The target is an alpha-galactosidase NEW3 domain-containing protein from a candidate division WOR-3 bacterium.

Target sequence: MKKFLLFLPIFLFAQLEFYPLSDTIGNIPVDSFVLFKFYLRNTSPINQVYEIKALPYSAPNNWSGILCVKNRCVEIPVPLYDTLRANEFDTTIHLTIYPNNQSGEGIYCLKVKSLNDTTIRDSQFVYIFTTGIKEDNSLVIKKAQKEKRFISIIGSFIFLPKRKGVYFQKGKIVLYY

Starting minibinder: GIKEYFDKATGWNVLEMEMKDIGNPAIAEAFLRMLEEIKQEAIKKGELELAQEIQILQILIRRAMRQQ

In silico complex, binder last:
């Protein structure tokens, strides 16, 4: 006699988690940049290799982007690959958008797809708005010229580097290591 | 030019270059090579965020050099 265990094959659905760890809307001056962070987890019972790729859905021509996954970074839309064991997660995924002094608005799509099973996929959209001029005020410029703050390569203003990394200060590129 | 020193306030080594030197290919290429060495050491030490930031910087410098 067939039992019910008789059996249903186990079917795996929704075999990843993919969501932003940051705001997905950036509002920046044209000479700045914005970084979007993401979480990816393999929720399947087997190892997966994910293709991760960012594409401009709509963006001005001079805009550029950099995608990072683990120890690798590429100019978009070049893909990167992320190998995750069952239930392993990755919080190193960054997409940074640079308007390169061209005003406008952009929409980018960050896509994730399993190479093991292409039906396992997801995507996230990010939105960037710029002003047509630098974000400043002439009085603020005078105060900023006397200020010794560092700007991290991921866009934070800080008074002193709190970790190893790349910074910009007073027209210099500064690497702490 | 390019400067290397130890920063006592942070306890870290420092490598720096003035942004204007991107316009000097000899200086910029030397800086890129130094960044590659430091990135490889960061990877070896498992300092993935540092390695990512260095690679981002290399991409940005190369882009800026092409635009000059």
């Amino acid at each position: 006699m067939k039992k019910f265990l008789l059996f249903l094959p186990i079917f795996l659905f929704a075999q990843l988690e993919f969501y932003p760890l940051s705001d997905t809307i950036g509002n920046i001056p044209v000479d700045s940049f914005v970084l979007f962070k993401f979480y990816l987890r393999n929720t399947s019972p087997i190892n997966q290799v994910y293709e991760i790729k960012a594409l401009p859905y709509s963006a001005p021509n001079n805009w550029s982007g950099i995608l990072c996954v683990k120890n690798r970074c590429v100019e978009i839309p070049v893909p990167l690959y992320d190998t995750l064991r069952a239930n392993e997660f990755d919080t190193t995924i960054h997409l940074t958008i640079y308007p390169n002094n061209q005003s406008g608005e952009g929409i980018y799509c960050l896509k994730v797809k399993s190479l093991n099973d292409t039906t396992i996929r997801d995507s996230q959209f990010v939105y960037i708005f710029t002003t047509g001029i630098k974000e400043d005020n002439s009085l603020v410029i005078k105060k900023a010229q006397k200020e010794k703050r560092f700007i991290s390569i991921i866009g934070s203003f800080i008074f002193l580097p709190k970790r190893k990394g790349v910074y910009f200060q007073k027209g210099k590129i500064v690497l702490y290591y | 030019g390019i400067k290397e020193y130890f920063d006592k306030a942070t306890g870290w080594n420092v490598l720096e270059m003035e942004m204007k030197d991107i316009g000097n290919p000899a200086i910029a290429e030397a800086f890129l090579r130094m960044l590659e060495e430091i990135k490889q050491e960061a990877i070896k030490k498992g300092e993935l965020e540092l390695a990512q930031e260095i690679q981002i910087l290399q991409i940005l410098i190369r882009r800026a050099m092409r635009q000059q």

All structures and binding outcomes here come from a computational model, and none has been measured in the laboratory.

Trial 1 introduces Q55Y/L57Q/I61Q/R66K, and predicted binding is about the same. Y55 gives up a hydrogen bond to the backbone of target C73, K66 drops the salt bridge to target E75, and Q61 only grazes target I173. Q57 still lies against target V166 and I173, perhaps because glutamine is close to leucine in size. The contacts do not explain why these losses cost so little. The starting design remains the parent sequence.

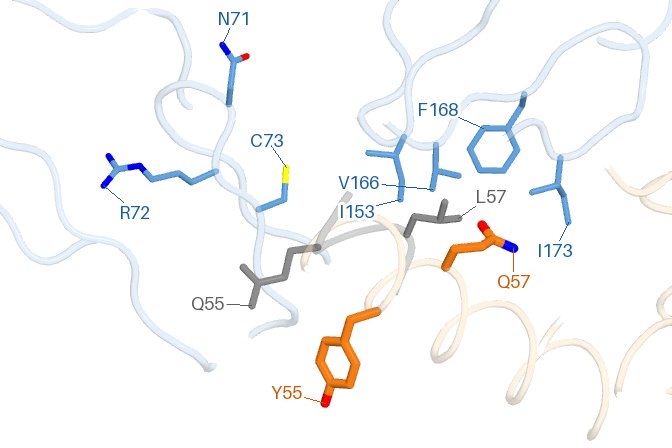
L57Q and Q55Y near target C73, V166 and I173, with old side chains in gray, new ones in orange and target residues in blue. Here and below, any dashes link polar atoms that lie close in one sampled model; the discussion ignores those that don't recur across predictions.

In trial 2, L15E/L50I/L57F/L60T is predicted to destabilize the complex severely, leaving no reliable binding pose. In the parent sequence, L15 pairs its backbone with target L175 and rests against it, while L57 and L60 cover hydrophobic target residues, V166 and I173 for the first and I66 and Y98 for the second. A charge at 15 and reshaped helix side chains could each disturb this packing, as could I50 beside target K164 and G165.

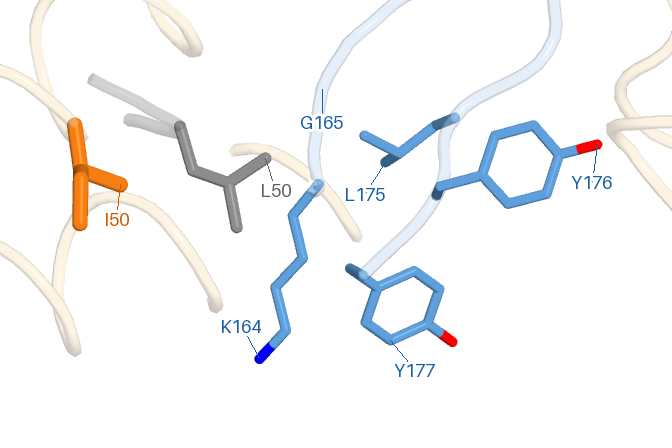
L50I, laid onto the parent pose, beside target K164, G165 and Y177.

Trial 3, F31H/L50R/I61V/R66G, is expected to reduce affinity. Neither H31 nor V61 holds on to target I173, and G66 has no side chain to offer target E75. R50 adds contact with target Y177 but brings a positive charge beside target K164, whose salt bridge with binder E47 disappears. Less cover for I173 and poorer charge pairing may both contribute.

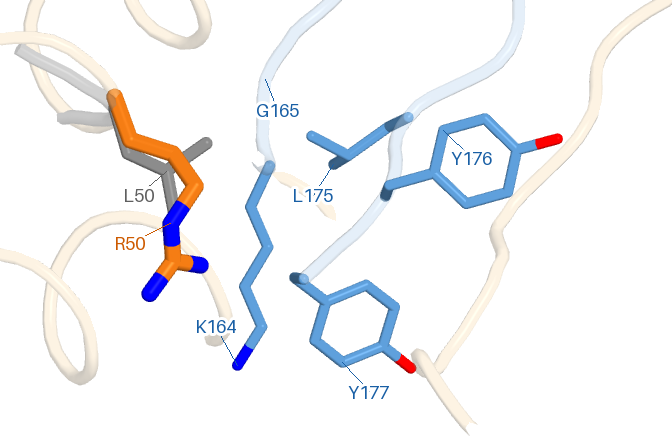
L50R beside target K164, G165 and Y177.

With E4L/A9R/L50N/I54Y in trial 4, predicted binding is stronger. Where I54 reached only target L175, the larger tyrosine also spans target G165 and V166. L4 settles against target Y177, which glutamate merely brushed, and N50 trades packing for a hydrogen bond to the backbone of target K164. R9 makes only glancing contacts, while binder D7 gains a hydrogen bond to target Y176. Fuller coverage of the target's C-terminal strands is a plausible cause, though no single substitution can be credited. This variant becomes the parent sequence.

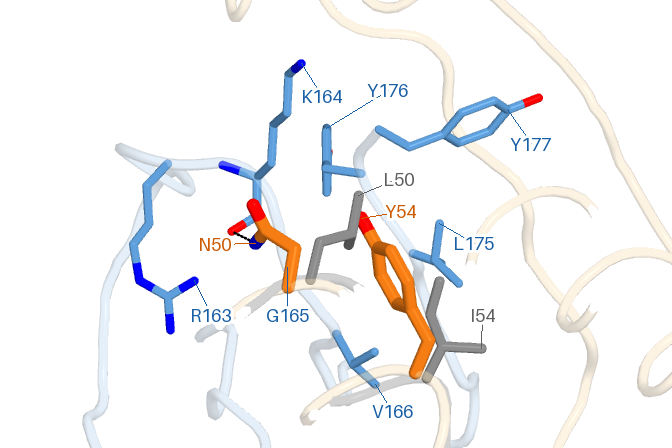
I54Y and L50N among target K164, G165, V166 and L175.

Trial 5 tests N13P/M19K/E49D/I56A, which is predicted to destabilize the complex. P13 keeps the backbone bond to target Y177, and D49 hardly engages the target. K19 loses methionine's contacts with target I141, F168 and K172. A56 retains only target I66, whereas isoleucine also reached C68 and I153, so a gap in the middle of the helix face is one likely cost.

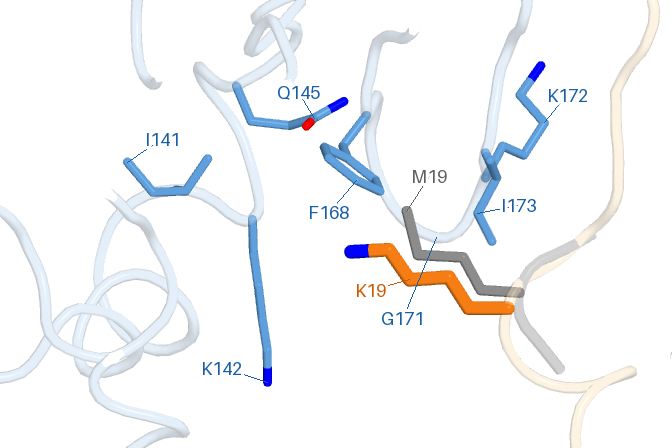
M19K near target I141, F168, G171 and I173.

Trial 6 brings R9I/M19W/L57Y/R63T, and predicted binding is much weaker. I9 leans on target L160, and T63 sheds what were only marginal contacts. W19 keeps target F168 and I173 but loses I141, while Y57 exchanges target F168 for F33. Two large rings now border the same hydrophobic patch and may crowd it. Binder D7 also lets go of target Y176.

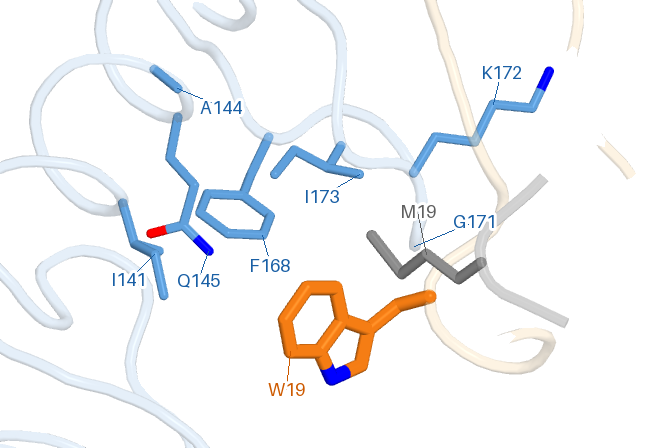
M19W near target I141, F168 and I173.

In trial 7, W12Y/M17F/M19A/Y54I is expected to reduce affinity. Y12 swaps target K162 for Y177, and F17 adds side-chain contact with target I173. A19, however, loses methionine's packing and the backbone bond to target G171, and I54 withdraws from target G165 and V166. The smaller residues appear to give up more than the new rings supply.

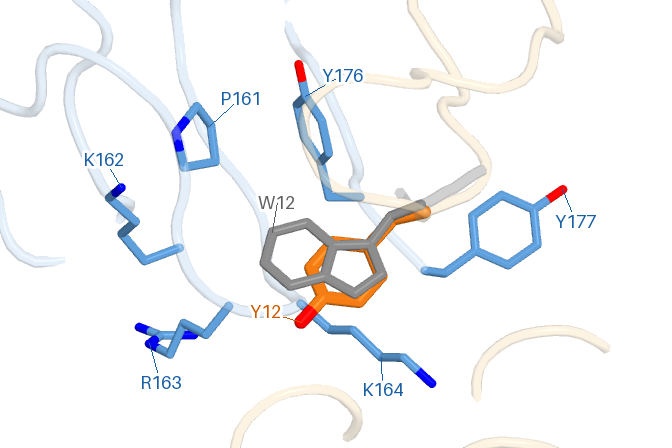
W12Y among target K162, R163, K164, Y176 and Y177.

Predicted binding is also weaker with E18D/R63L/A64G/R66G in trial 8. The shorter D18 slips off target K172, the salt bridge from binder position 66 to target E75 is gone, and positions 63 and 64 lose their faint contacts. The binder shifts on the target, possibly because the glycines loosen the end of its last helix.

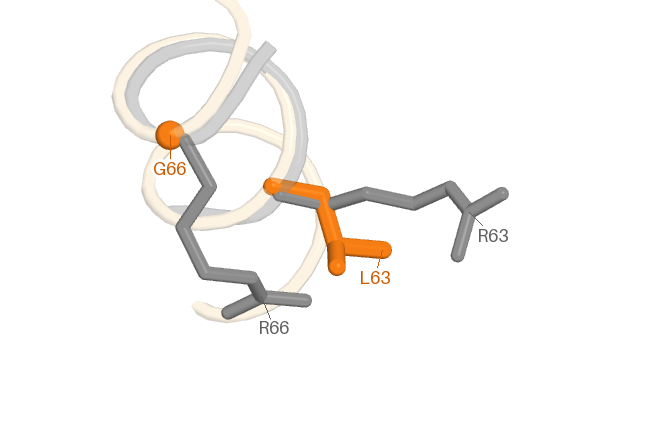
R63L and R66G, with the parent binder laid onto the new pose and no target residue near enough to draw.

Trial 9, R9A/M17E/L60Y/R66F, is expected to reduce affinity sharply, and the model cannot place the binder with confidence. E17 would put a charge beside hydrophobic target I173, and Y60 would need more room than leucine takes against target I66 and Y98. F66 cannot form the salt bridge to target E75. A9 simply restores the starting residue and seems the least likely cause.

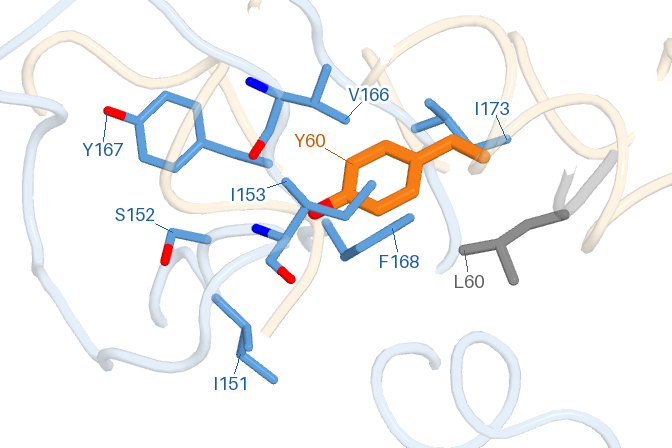
L60Y, laid onto the parent pose, near target I153, V166 and F168.

Trial 10 makes M17I/F31V/A64Y/Q67Y, which leaves expected affinity essentially unchanged. I17 keeps the backbone pairing with target I173 and adds side-chain contact there, perhaps offsetting the contact that V31 loses. Neither new tyrosine finds a steady partner on the target. The parent sequence is retained.

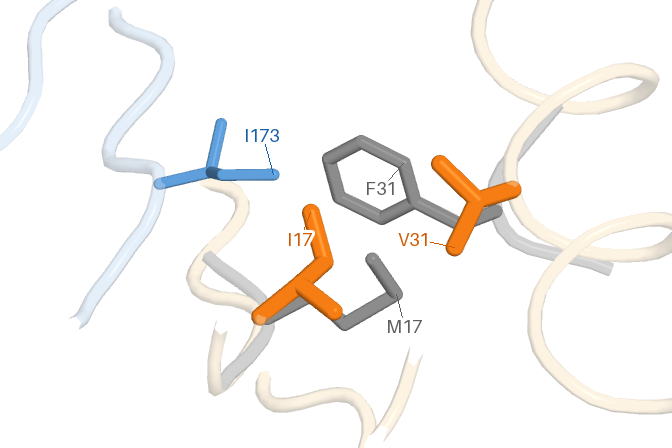
M17I and F31V around target I173.

In trial 11, F31W/L48I/Q52E/L60M is predicted to destabilize the complex greatly, with no dependable pose. In the parent sequence, Q52 hydrogen-bonds to target H94 and to the backbones of target K70 and T92. Glutamate lacks the amide's donor group and probably cannot sustain that network. W31 adds bulk by target I173, M60 alters the fit against target I66 and Y98, and I48 changes the branching beside target N71, so the cause cannot be isolated.

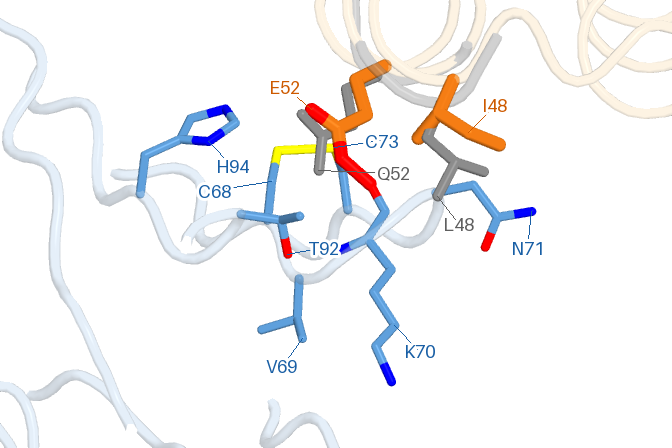
Q52E and L48I near target K70, N71, T92 and H94.

Trial 12, W12Y/M19A/L48I/N50L, is expected to enhance affinity. I48 extends from target N71 to K70 and T92, and L50 returns to nonpolar contact with target K164. Y12 again reaches target Y177, while A19 loses methionine's packing but this time keeps the backbone bond to target G171. Binder Y54 gains a hydrogen bond to the backbone of target Y176.

W12Y and M19A also appeared in trial 7, so the opposite outcomes trace to their companions, M17F/Y54I there and L48I/N50L here. Evidently the model does not require a large side chain at 19. This variant is carried forward as the parent sequence.

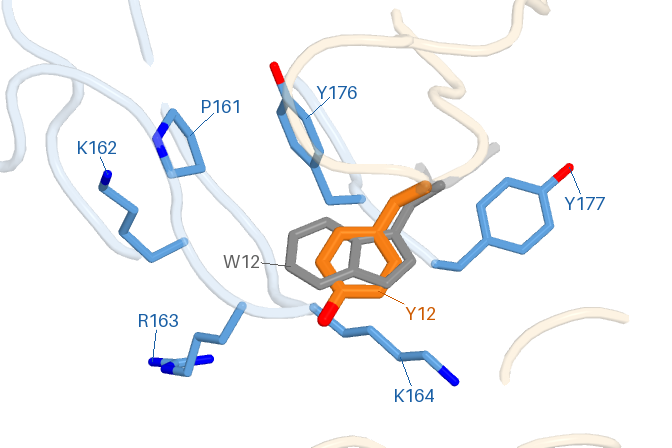
W12Y beside target R163, K164, Y176 and Y177.

With N13L/V14M/M17I/L57W in trial 13, predicted binding is far weaker. The binder's strand keeps its backbone bonds, and M14 and I17 even add contacts with target V174 and I173. W57 loses target F168 despite its size, and binder Y54 loses its hydrogen bond to target Y176. Since M17I was tolerated in trial 10, suspicion falls more on tryptophan, which may push the helix out of place.

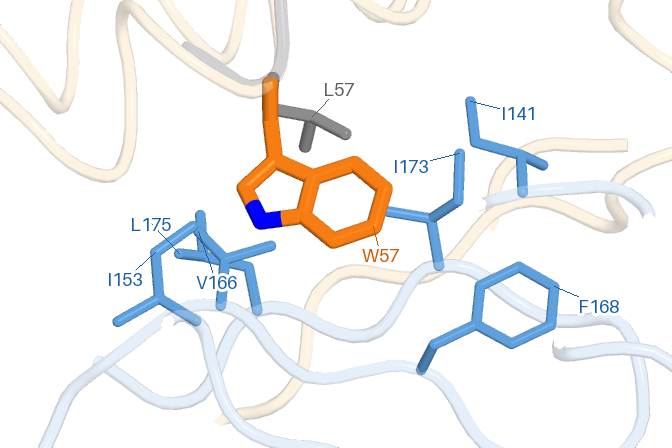
L57W near target V166, F168 and I173.

Trial 14, N13P/L15E/F31W/L57M, is predicted to destabilize the complex markedly. Backbone pairing survives at 13 and 15, but E15 no longer covers the side chain of target L175, which W31 now touches. M57 trades target F168 for I153, and binder E47 loses its salt bridge to target K164. As in trial 2, a carboxylate at this hydrophobic site is a plausible liability.

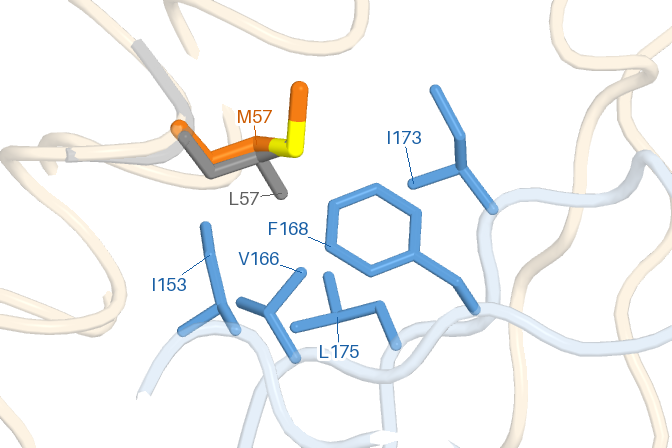
L57M near target I153, V166, F168 and I173.

Trial 15 introduces N13M/M17H/Q52K/I61Q and is expected to reduce affinity substantially. K52 touches only target C73, abandoning glutamine's hydrogen bonds to target K70, T92 and H94. M13 and H17 preserve the strand pairing, though H17 sets a polar ring against target I173 just as Q61 leaves it. I61Q was tolerated in trial 1, which makes the lost network at 52 the likelier cause.

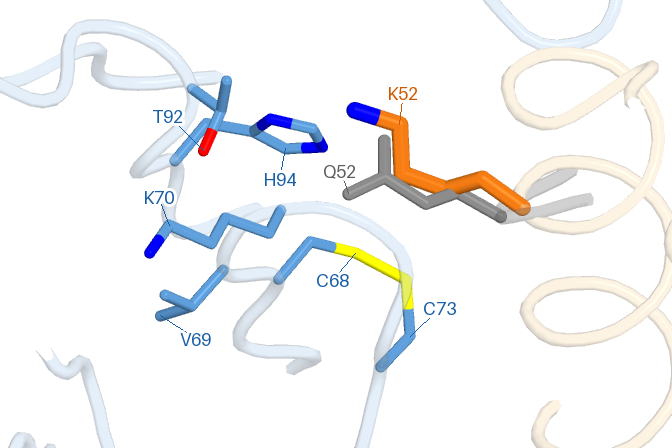
Q52K near target K70, C73, T92 and H94.

In trial 16, E16A/E47R/E53K/I56D makes predicted binding much weaker, and no convincing pose emerges. The parent sequence's E16, E47 and E53 form salt bridges with target K172, K164 and R163, respectively. The substitutions remove the first charge and reverse the others, probably turning attraction into repulsion. D56 would also bury an acid among target I66, C68 and I153.

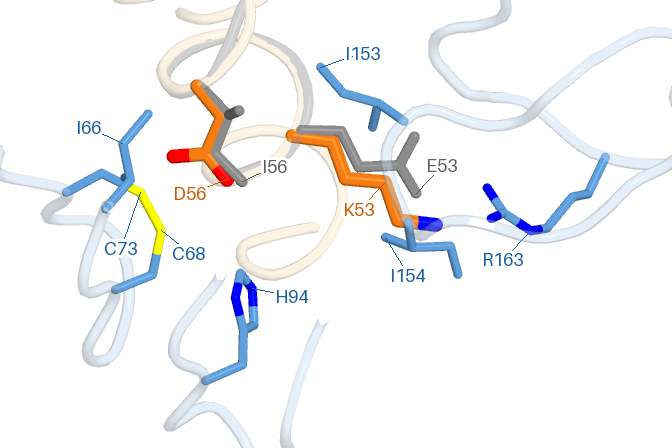
I56D and E53K, laid onto the parent pose, near target I66, C68, I153 and R163.

Trial 17, L4E/Y12W/Y54I/L57A, is predicted to destabilize the complex. W12 keeps tyrosine's contacts and adds target K162, but E4 scarcely reaches target Y177. I54 loses target V166 and the hydrogen bond to target Y176, and A57 is too short for target F168 and I173. Thinner packing along the helix probably accounts for much of the decline.

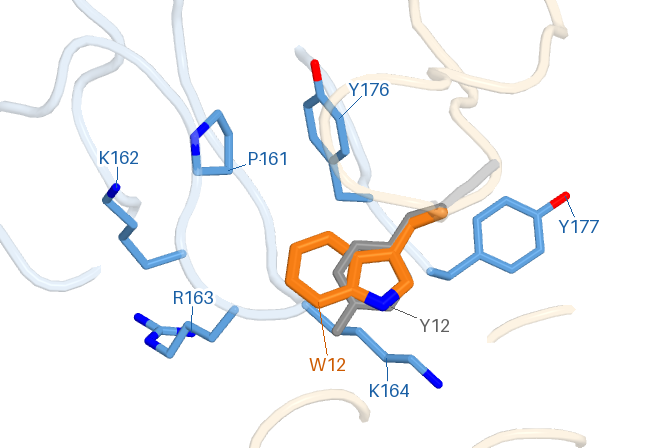
Y12W among target K162, R163, K164, Y176 and Y177.

The best design is the one from trial 12, with predicted binding far stronger than at the start. It carries E4L/A9R/W12Y/M19A/L48I/I54Y, position 50 having returned to leucine.

Final minibinder: GIKLYFDKRTGYNVLEMEAKDIGNPAIAEAFLRMLEEIKQEAIKKGEIELAQEYQILQILIRRAMRQQ

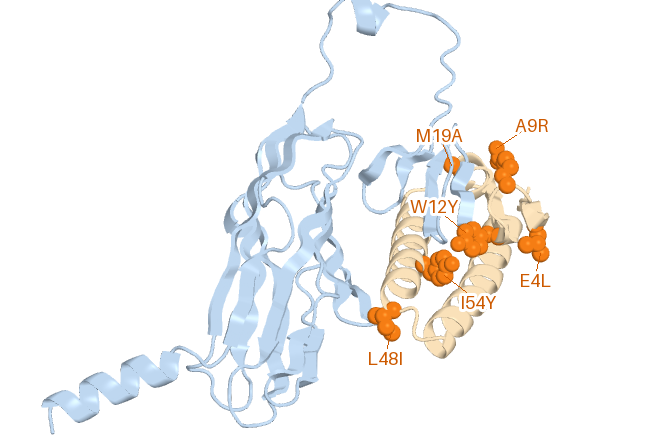
The whole final complex, with the target in pale blue, the binder in pale orange and side chains that differ from the start as orange spheres.

The predictions favor a binder that pairs its backbone, at positions 13, 15, 17 and 19, with target Y177, L175, I173 and G171, and lays a helix across the neighboring hydrophobic surface. Along that strand they favor an aromatic residue at 12, leucine at 15 and a nonpolar residue at 17, while alanine suffices at 19. Leucine at 4 suits target Y177. On the helix, they favor isoleucine at 48 and 56, leucine at 50, 57 and 60, and tyrosine at 54, which offers both a broad ring and a hydrogen bond. Glutamine at 52 suits the target's K70, T92 and H94, and glutamates at 16, 47 and 53 complement its K172, K164 and R163.

The predictions disfavor acids at binder positions 15, 17 and 56, either charge at 52, and positive charges facing target R163 and K164. They also disfavor tryptophan at 31, large rings or alanine at 57, replacing L60, and glycines near the end of the helix. Because every trial changes several residues, these preferences are inferences from combinations, best supported where a pattern recurs.